Student: The target is an archaeal restriction endonuclease type IV Mrr domain-containing protein.

Target sequence: MSFVEKTLTDLAKHVFSEKYEFIKGPHKFKGNSGKSWTFDAIVKTKLNTFGLFIRDWKREISITQLRQLHKACIDTNIQGGIMVCNITTDFSREYSTQFGIQLLSRGHLISTLKRRQFQNDF

Starting nanobody: EVQLVESGGGVVQPGGSLRLSCAASGFTVSDNPMYWYRQAAGIERELIASISSSGNTYYADSVKGRFTISRDNSENTMYLQMNSLRAEDTGLYYCVKLFIEPGEVPLLYLVWGQGTLVTVSS

Here is the predicted structure of the unmutated complex.
Amino acid sequence: MSFVEKTLTDLAKHVFSEKYEFIKGPHKFKGNSGKSWTFDAIVKTKLNTFGLFIRDWKREISITQLRQLHKACIDTNIQGGIMVCNITTDFSREYSTQFGIQLLSRGHLISTLKRRQFQNDF
Amino acid sequence: EVQLVESGGGVVQPGGSLRLSCAASGFTVSDNPMYWYRQAAGIERELIASISSSGNTYYADSVKGRFTISRDNSENTMYLQMNSLRAEDTGLYYCVKLFIEPGEVPLLYLVWGQGTLVTVSS
């Protein structure tokens, strides 16, 4: 199985669909503020709902995008936010911790799938 | 069961001070990232202060130098000391905890208290 050619959306679907409900977007939600927010996917566990922004960009994820995801979750009462992107930095990780936003890189998604595949072979 | 109970809100004149408390149960305050959010009427909730499990703090520019976040392990309580209060500090103040749902990919979400009202008026 080659993970290198898959989109971030496809990788995220494979990672989350094993244990959780993955609902591919776009999903438009009207926030309490009256503003409309669009999530690229939703992940549901038994108890919680998570909103995904998926930014399949060649550049580092920006603080503005992390702040937008955080605001979207607050305004729509979604319990947590997950930013899926290709490139993170120590700065973006540190900032996402400040807002309680999870960052998942392409590399992290691929590593997760490879570990799962290795465990299944043994 | 996790509970967050805010107290210490009230009516105060501009330039006055208040100390908010967040009594926690079901987890140890000093072991977890904790947050203070506020919401003014007609405005979305904003992060105003946080303290990490290692004790690192963050403050929004609007409160920096006037507000101090702290915690007391013996009482399992987080505090927000608010000095030099202004009319624009009026709002509902929430105690917030970051939760980590364990798993192959840990999931991060926020749990909110009910809020305590602060009114700054002459």

Tutor: All structures and binding outcomes here are computational predictions, and none comes from an assay.

Student: Numbering each chain sequentially, the first mutant has E104->D and P106->D in CDR3. Binder E104 pairs with target R116, touches T112 and lies near E18, while the backbone of P106 hydrogen-bonds to target Q102. What happens?

Tutor: The pair is predicted to be very damaging. No reliable binding arrangement emerges, so there are no new contacts to interpret, and neither replacement can be blamed alone.

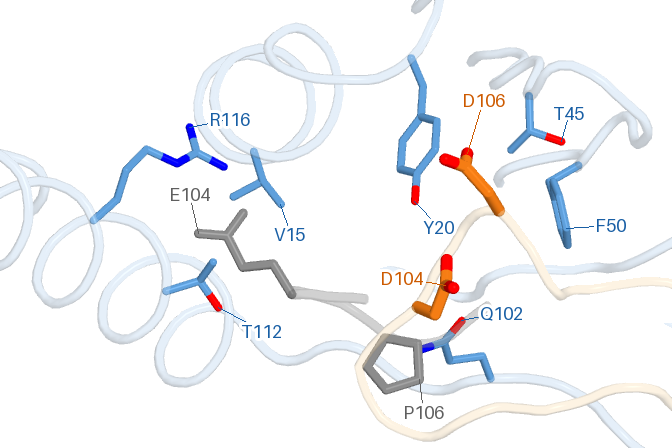
E104->D and P106->D overlaid on the earlier pose near target Q102, T112 and R116, with old side chains gray, new ones orange and target residues blue. These views use one predicted model apiece and draw its polar contacts as dashes; some don't hold up in repeat predictions, and the text doesn't count them.

Student: What about E101->R in CDR3, where the glutamate rests against target T45?

Tutor: It is predicted to be tolerated, with no real change, so the starting design stays. Arginine only grazes target Y20 and T45, and the result suggests that negative charge is not essential here.

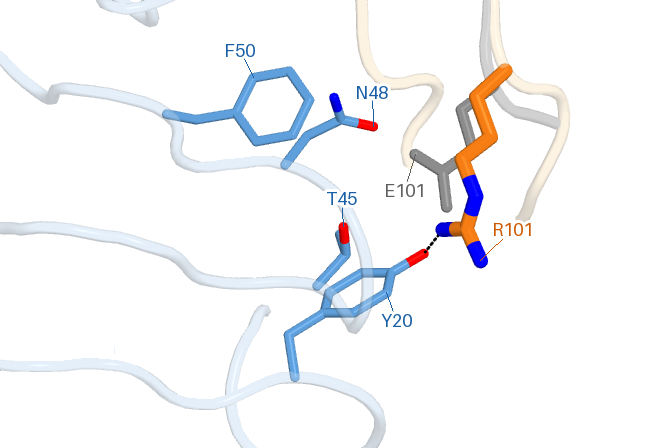
E101->R beside target Y20, T45, N48 and F50.

Student: Binder L98, also in CDR3, lies against target G100. How does L98->Q fare?

Tutor: The calculation favors it, making this the best design so far. Glutamine itself only brushes G100, but binder Y35 gains a hydrogen bond to that residue's backbone, and the backbone of binder L108 gains one to target Q102. Binder V105 trades target F16 for T112. The benefit may come from neighbors settling better.

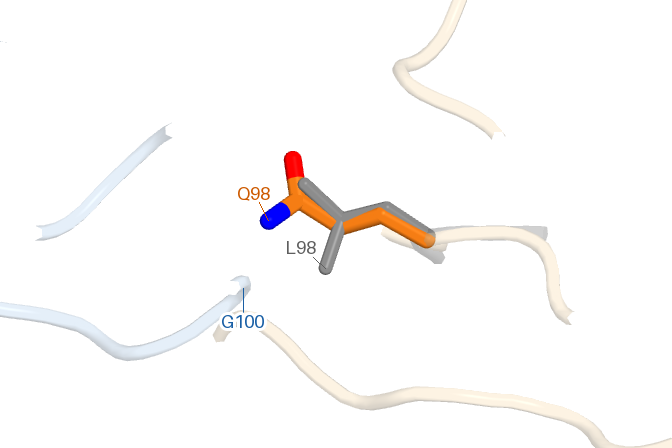
L98->Q next to target G100.

Student: With that glutamine kept, what does E104->D do alone? The glutamate touches target T112 and forms a salt bridge with R116.

Tutor: The prediction is neutral, and it is not adopted. The shorter aspartate loses T112 but keeps the salt bridge. This hints that the first mutant suffered from P106->D or from the combination.

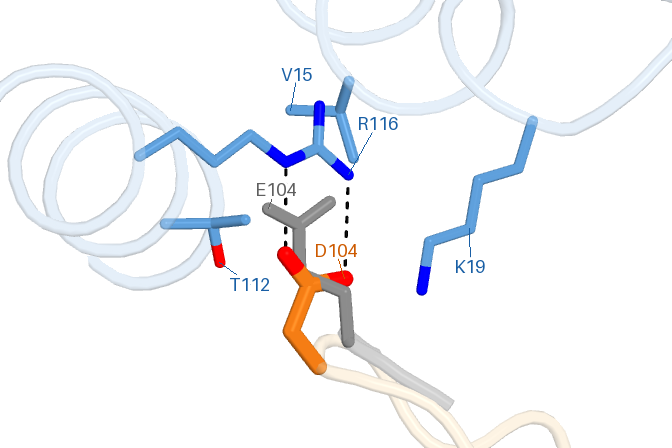
E104->D among target V15, K19, T112 and R116.

Student: And E104->L, which removes the charge facing target R116?

Tutor: Leucine is predicted to be tolerated without gain, so glutamate stays. It lies against R116, and binder V105 picks up target V15. The salt bridge seems dispensable, perhaps because nonpolar contact compensates.

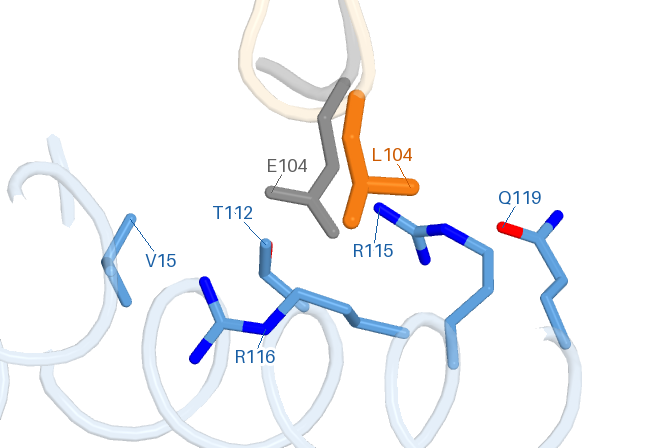
E104->L near target V15, T112, R115 and R116.

Student: Next come Q98->L, P106->S and L108->P in CDR3. Binder Q98 skims target G100. Both P106 and L108 bond to target Q102 through their backbones, and L108 also leans on it.

Tutor: This mutant is disfavored by the calculation. Serine keeps its backbone bond, whereas P108 touches target G100, I101 and Q102 without one. Binder Y35 also loses both its bonds to the target backbone. Proline has no amide hydrogen to donate, which may contribute, but the mutant also undoes the favorable glutamine.

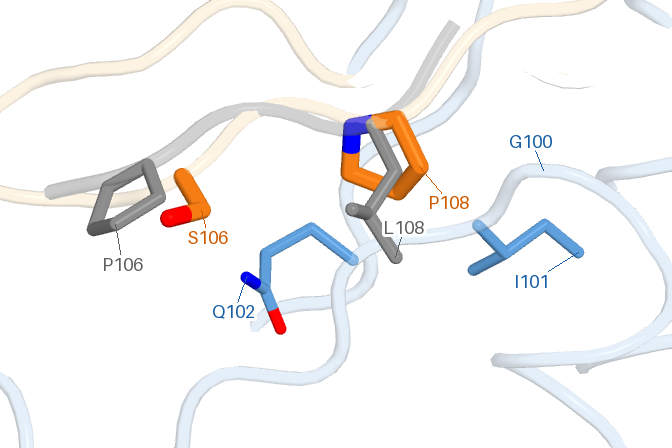
L108->P and P106->S along target G100, I101 and Q102.

Student: What about Y58->R with E101->Y? In the best design so far, Y58 of CDR2 rests on target Q98, while E101 hydrogen-bonds to target T45 and N48 and touches its L47.

Tutor: Together they are predicted to be severely damaging. Yet R58 forms a salt bridge with target E94, and Y101 keeps both hydrogen bonds and reaches target F50. Losing the ring against target Q98 may outweigh these contacts, and the backbone bond from binder L108 to target Q102 disappears too.

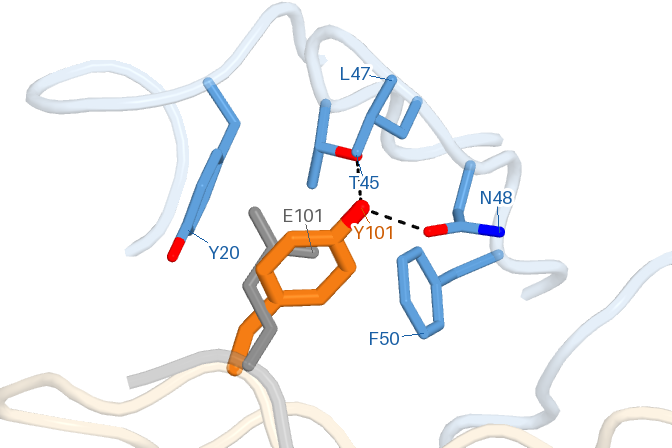
E101->Y with target Y20, T45, L47, N48 and F50.

Student: Suppose E101->Y, at that same site by target T45 and N48, comes with P33->L. That CDR1 proline hardly reaches target T97.

Tutor: The calculation disfavors this pair. Leucine adds no firmer contact, and Y101 now only rests on T45, without hydrogen bonds. Binder Y109 also loses target N48. Tyrosine may suit this polar spot poorly, although neither mutant isolates it.

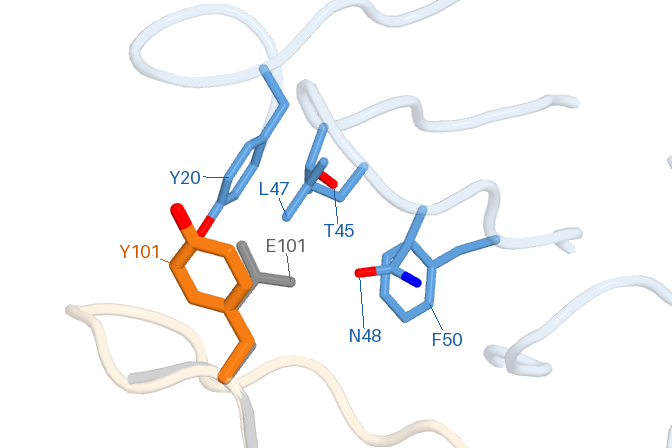
E101->Y, in the mutant carrying P33->L, near target T45, N48 and F50.

Student: What does Y58->V do alone, replacing the ring that lies on target Q98?

Tutor: It is predicted to be damaging. Valine still touches that glutamine, while binder V105 loses target T112. A small branched side chain probably covers this surface less well than a broad ring.

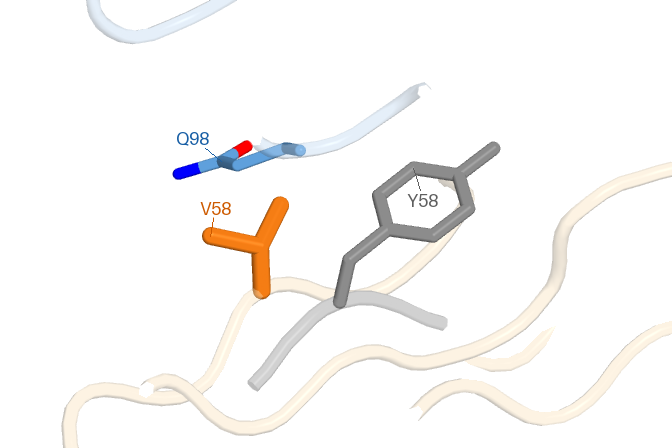
Y58->V against target Q98.

Student: Now take V29->D in CDR1 with S52->T and S53->G in CDR2. None of the old residues has a lasting contact with the target.

Tutor: The trio is predicted to be advantageous, and all three join the best design so far. T52 just grazes target T97, and the other two still make no stable contact. Elsewhere, binder Y37 loses its packing against target H70, and binder E104 nears the like-charged target E18. The contacts do not explain the gain.

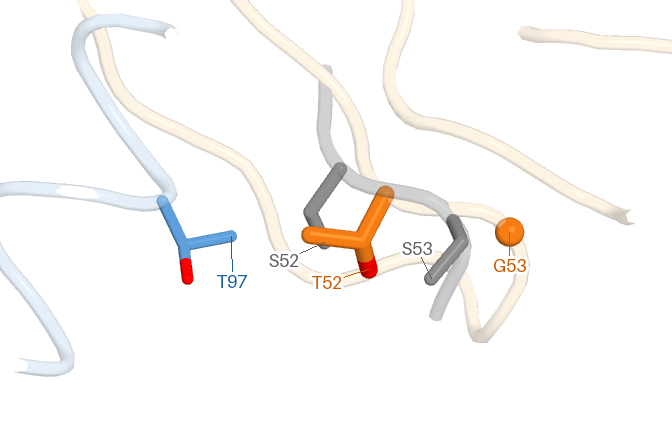
S52->T and S53->G near target T97.

Student: How about N56->R with E104->D? Binder N56 in CDR2 has no regular partner, and E104 sits by target E18, T112 and R116.

Tutor: They are predicted to be tolerated but no better, and neither is kept. R56 forms a salt bridge with target E94, and D104 retains the one with R116. An added charge pair may earn little because both partners must shed water.

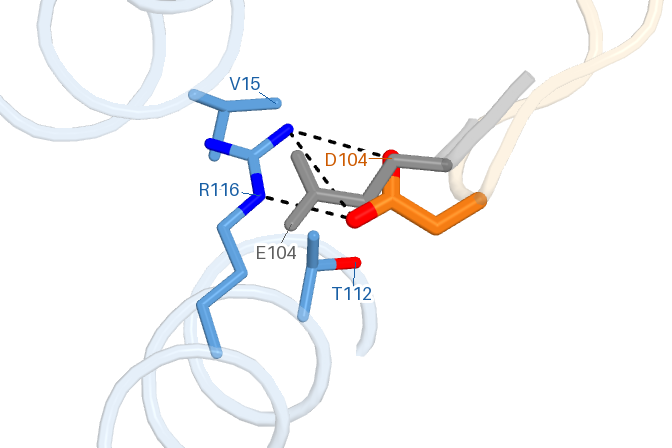
E104->D, in the mutant carrying N56->R, beside target V15, T112 and R116.

Student: Binder Y35 in CDR1 hydrogen-bonds to the backbone of target T97 and G100 and lies over target F99 and G100. What follows from Y35->I?

Tutor: The calculation disfavors it. Isoleucine makes only glancing contact with target Q98 and F99. It lacks both the reach and the hydroxyl of tyrosine, which this stretch of backbone appears to reward.

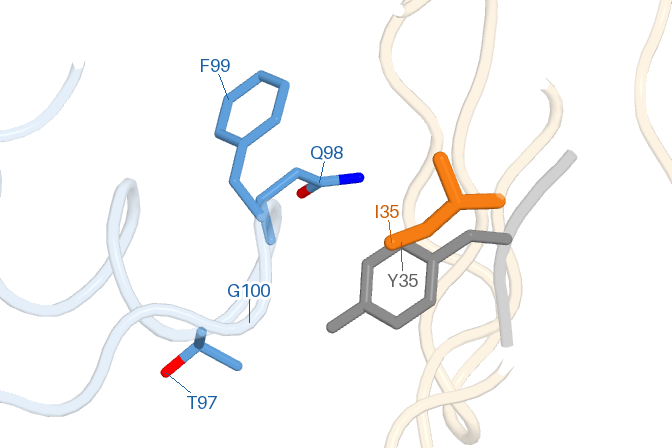
Y35->I facing target T97, Q98, F99 and G100.

Student: And Y58->L with L110->Y? Y58 now covers target Q98 and F99, and L110 in CDR3 bonds backbone to backbone with target Q79.

Tutor: This combination is predicted to be damaging. Y110 keeps that bond, touches target G80 and G100, and adds hydrogen bonds to target H70 and the backbone of F99 and G100. However, L58 loses target F99, and binder Y35 no longer packs against G100. Removing the ring at 58 is a plausible cost, given the valine mutant, but the effect of Y110 alone is unknown.

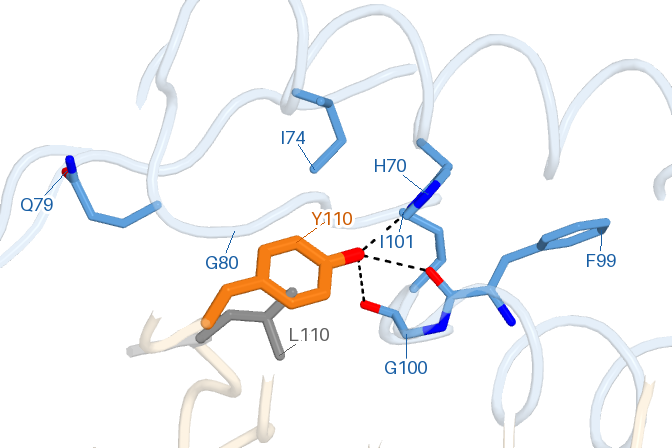
L110->Y among target H70, Q79, G80, F99 and G100.

Student: The next mutant has S50->W in CDR2, with V105->H and Y109->S in CDR3. S50 bonds to the backbone of target Q98, V105 touches target L104 and T112, and Y109 lies against target N48, F50 and Q79.

Tutor: It is strongly disfavored by the calculation. W50 presses on target T97 and Q98 without the hydrogen bond, H105 meets target V15, F16 and L104, and S109 loses target N48. Binder Y35 also lets go of target F99 and G100. The bulky tryptophan may displace it, though any of the three replacements could contribute.

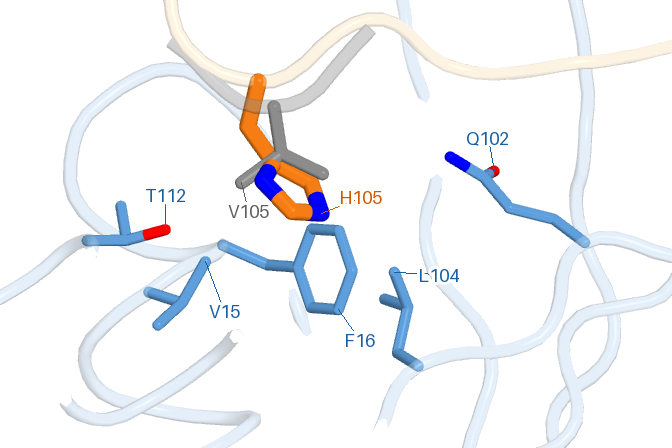
V105->H near target V15, F16, L104 and T112.

Student: What does E104->D do alone in the best design so far, where the glutamate still neighbors target E18, T112 and R116?

Tutor: Again it is predicted to be tolerated, with little difference, and is not kept. Aspartate holds R116 and avoids the like charge of E18 but gives up T112, effects that may cancel.

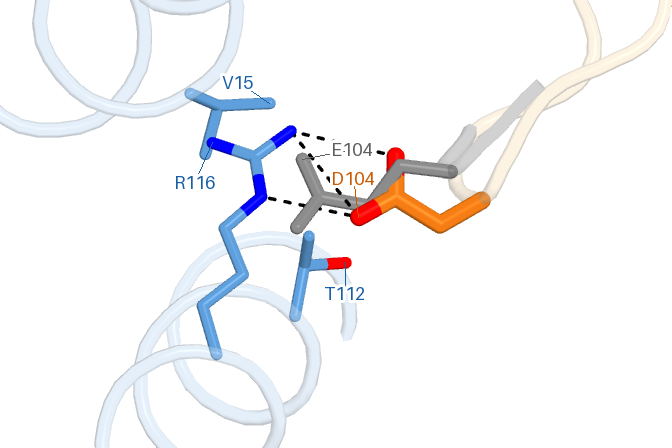
E104->D with target V15, T112 and R116.

Student: And if E104->D, at that same site, is paired with F99->P? Binder F99 in CDR3 has no persistent target contact.

Tutor: The pair is predicted to be advantageous, and both are kept. D104 now bridges target K19 as well as R116, while P99 has no stable partner. Binder Q98 packs against target G100 and bonds to its backbone, as binder Y35 loses its own bond there. Since aspartate alone is neutral, proline seems to matter, alone or with it, perhaps by shaping the loop.

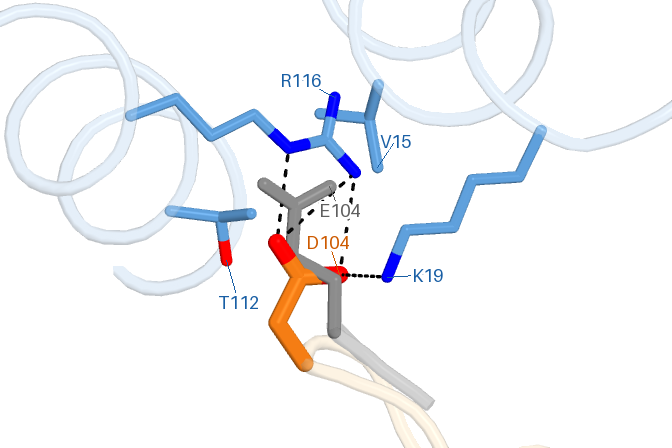
E104->D, in the mutant carrying F99->P, near target K19, T112 and R116.

Student: Which design comes out best overall?

Tutor: The one with V29->D, S52->T, S53->G, L98->Q, F99->P and E104->D. The calculation strongly favors it over the start and models its interface with confidence.

Final nanobody: EVQLVESGGGVVQPGGSLRLSCAASGFTDSDNPMYWYRQAAGIERELIASITGSGNTYYADSVKGRFTISRDNSENTMYLQMNSLRAEDTGLYYCVKQPIEPGDVPLLYLVWGQGTLVTVSS

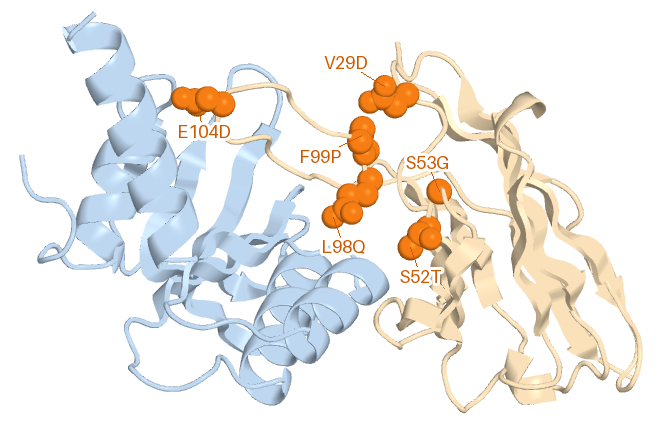
The whole final complex, with the target pale blue, the binder pale orange and side chains that differ from the start as orange spheres.

Student: What does this target want from a binder?

Tutor: The predictions favor tyrosines at binder positions 35 and 58, covering target residues T97 to G100, and glutamine at 98 beside target G100. Less certainly, they favor a small hydrogen-bonding residue at 50.

In the modelled CDR3, the backbones of P106 and L108 bond to target Q102, and that of L110 to target Q79. Binder V105, L107 and Y109 supply nonpolar surface against target L104, F16, Y20 and F50. Framework Y37, R45 and W112 gather around target I74, although no mutant tests them. Position 104 accepts glutamate, aspartate or leucine, with aspartate favored alongside proline at 99. Residues with little contact matter too, as D29, T52 and G53 are favored as a group.

The calculation argues against swapping either key tyrosine for an aliphatic residue, and against the combinations carrying aspartate at 106, proline at 108, tyrosine at 101 or tryptophan at 50. It favors preserving the aromatic packing and backbone bonds over simply adding salt bridges.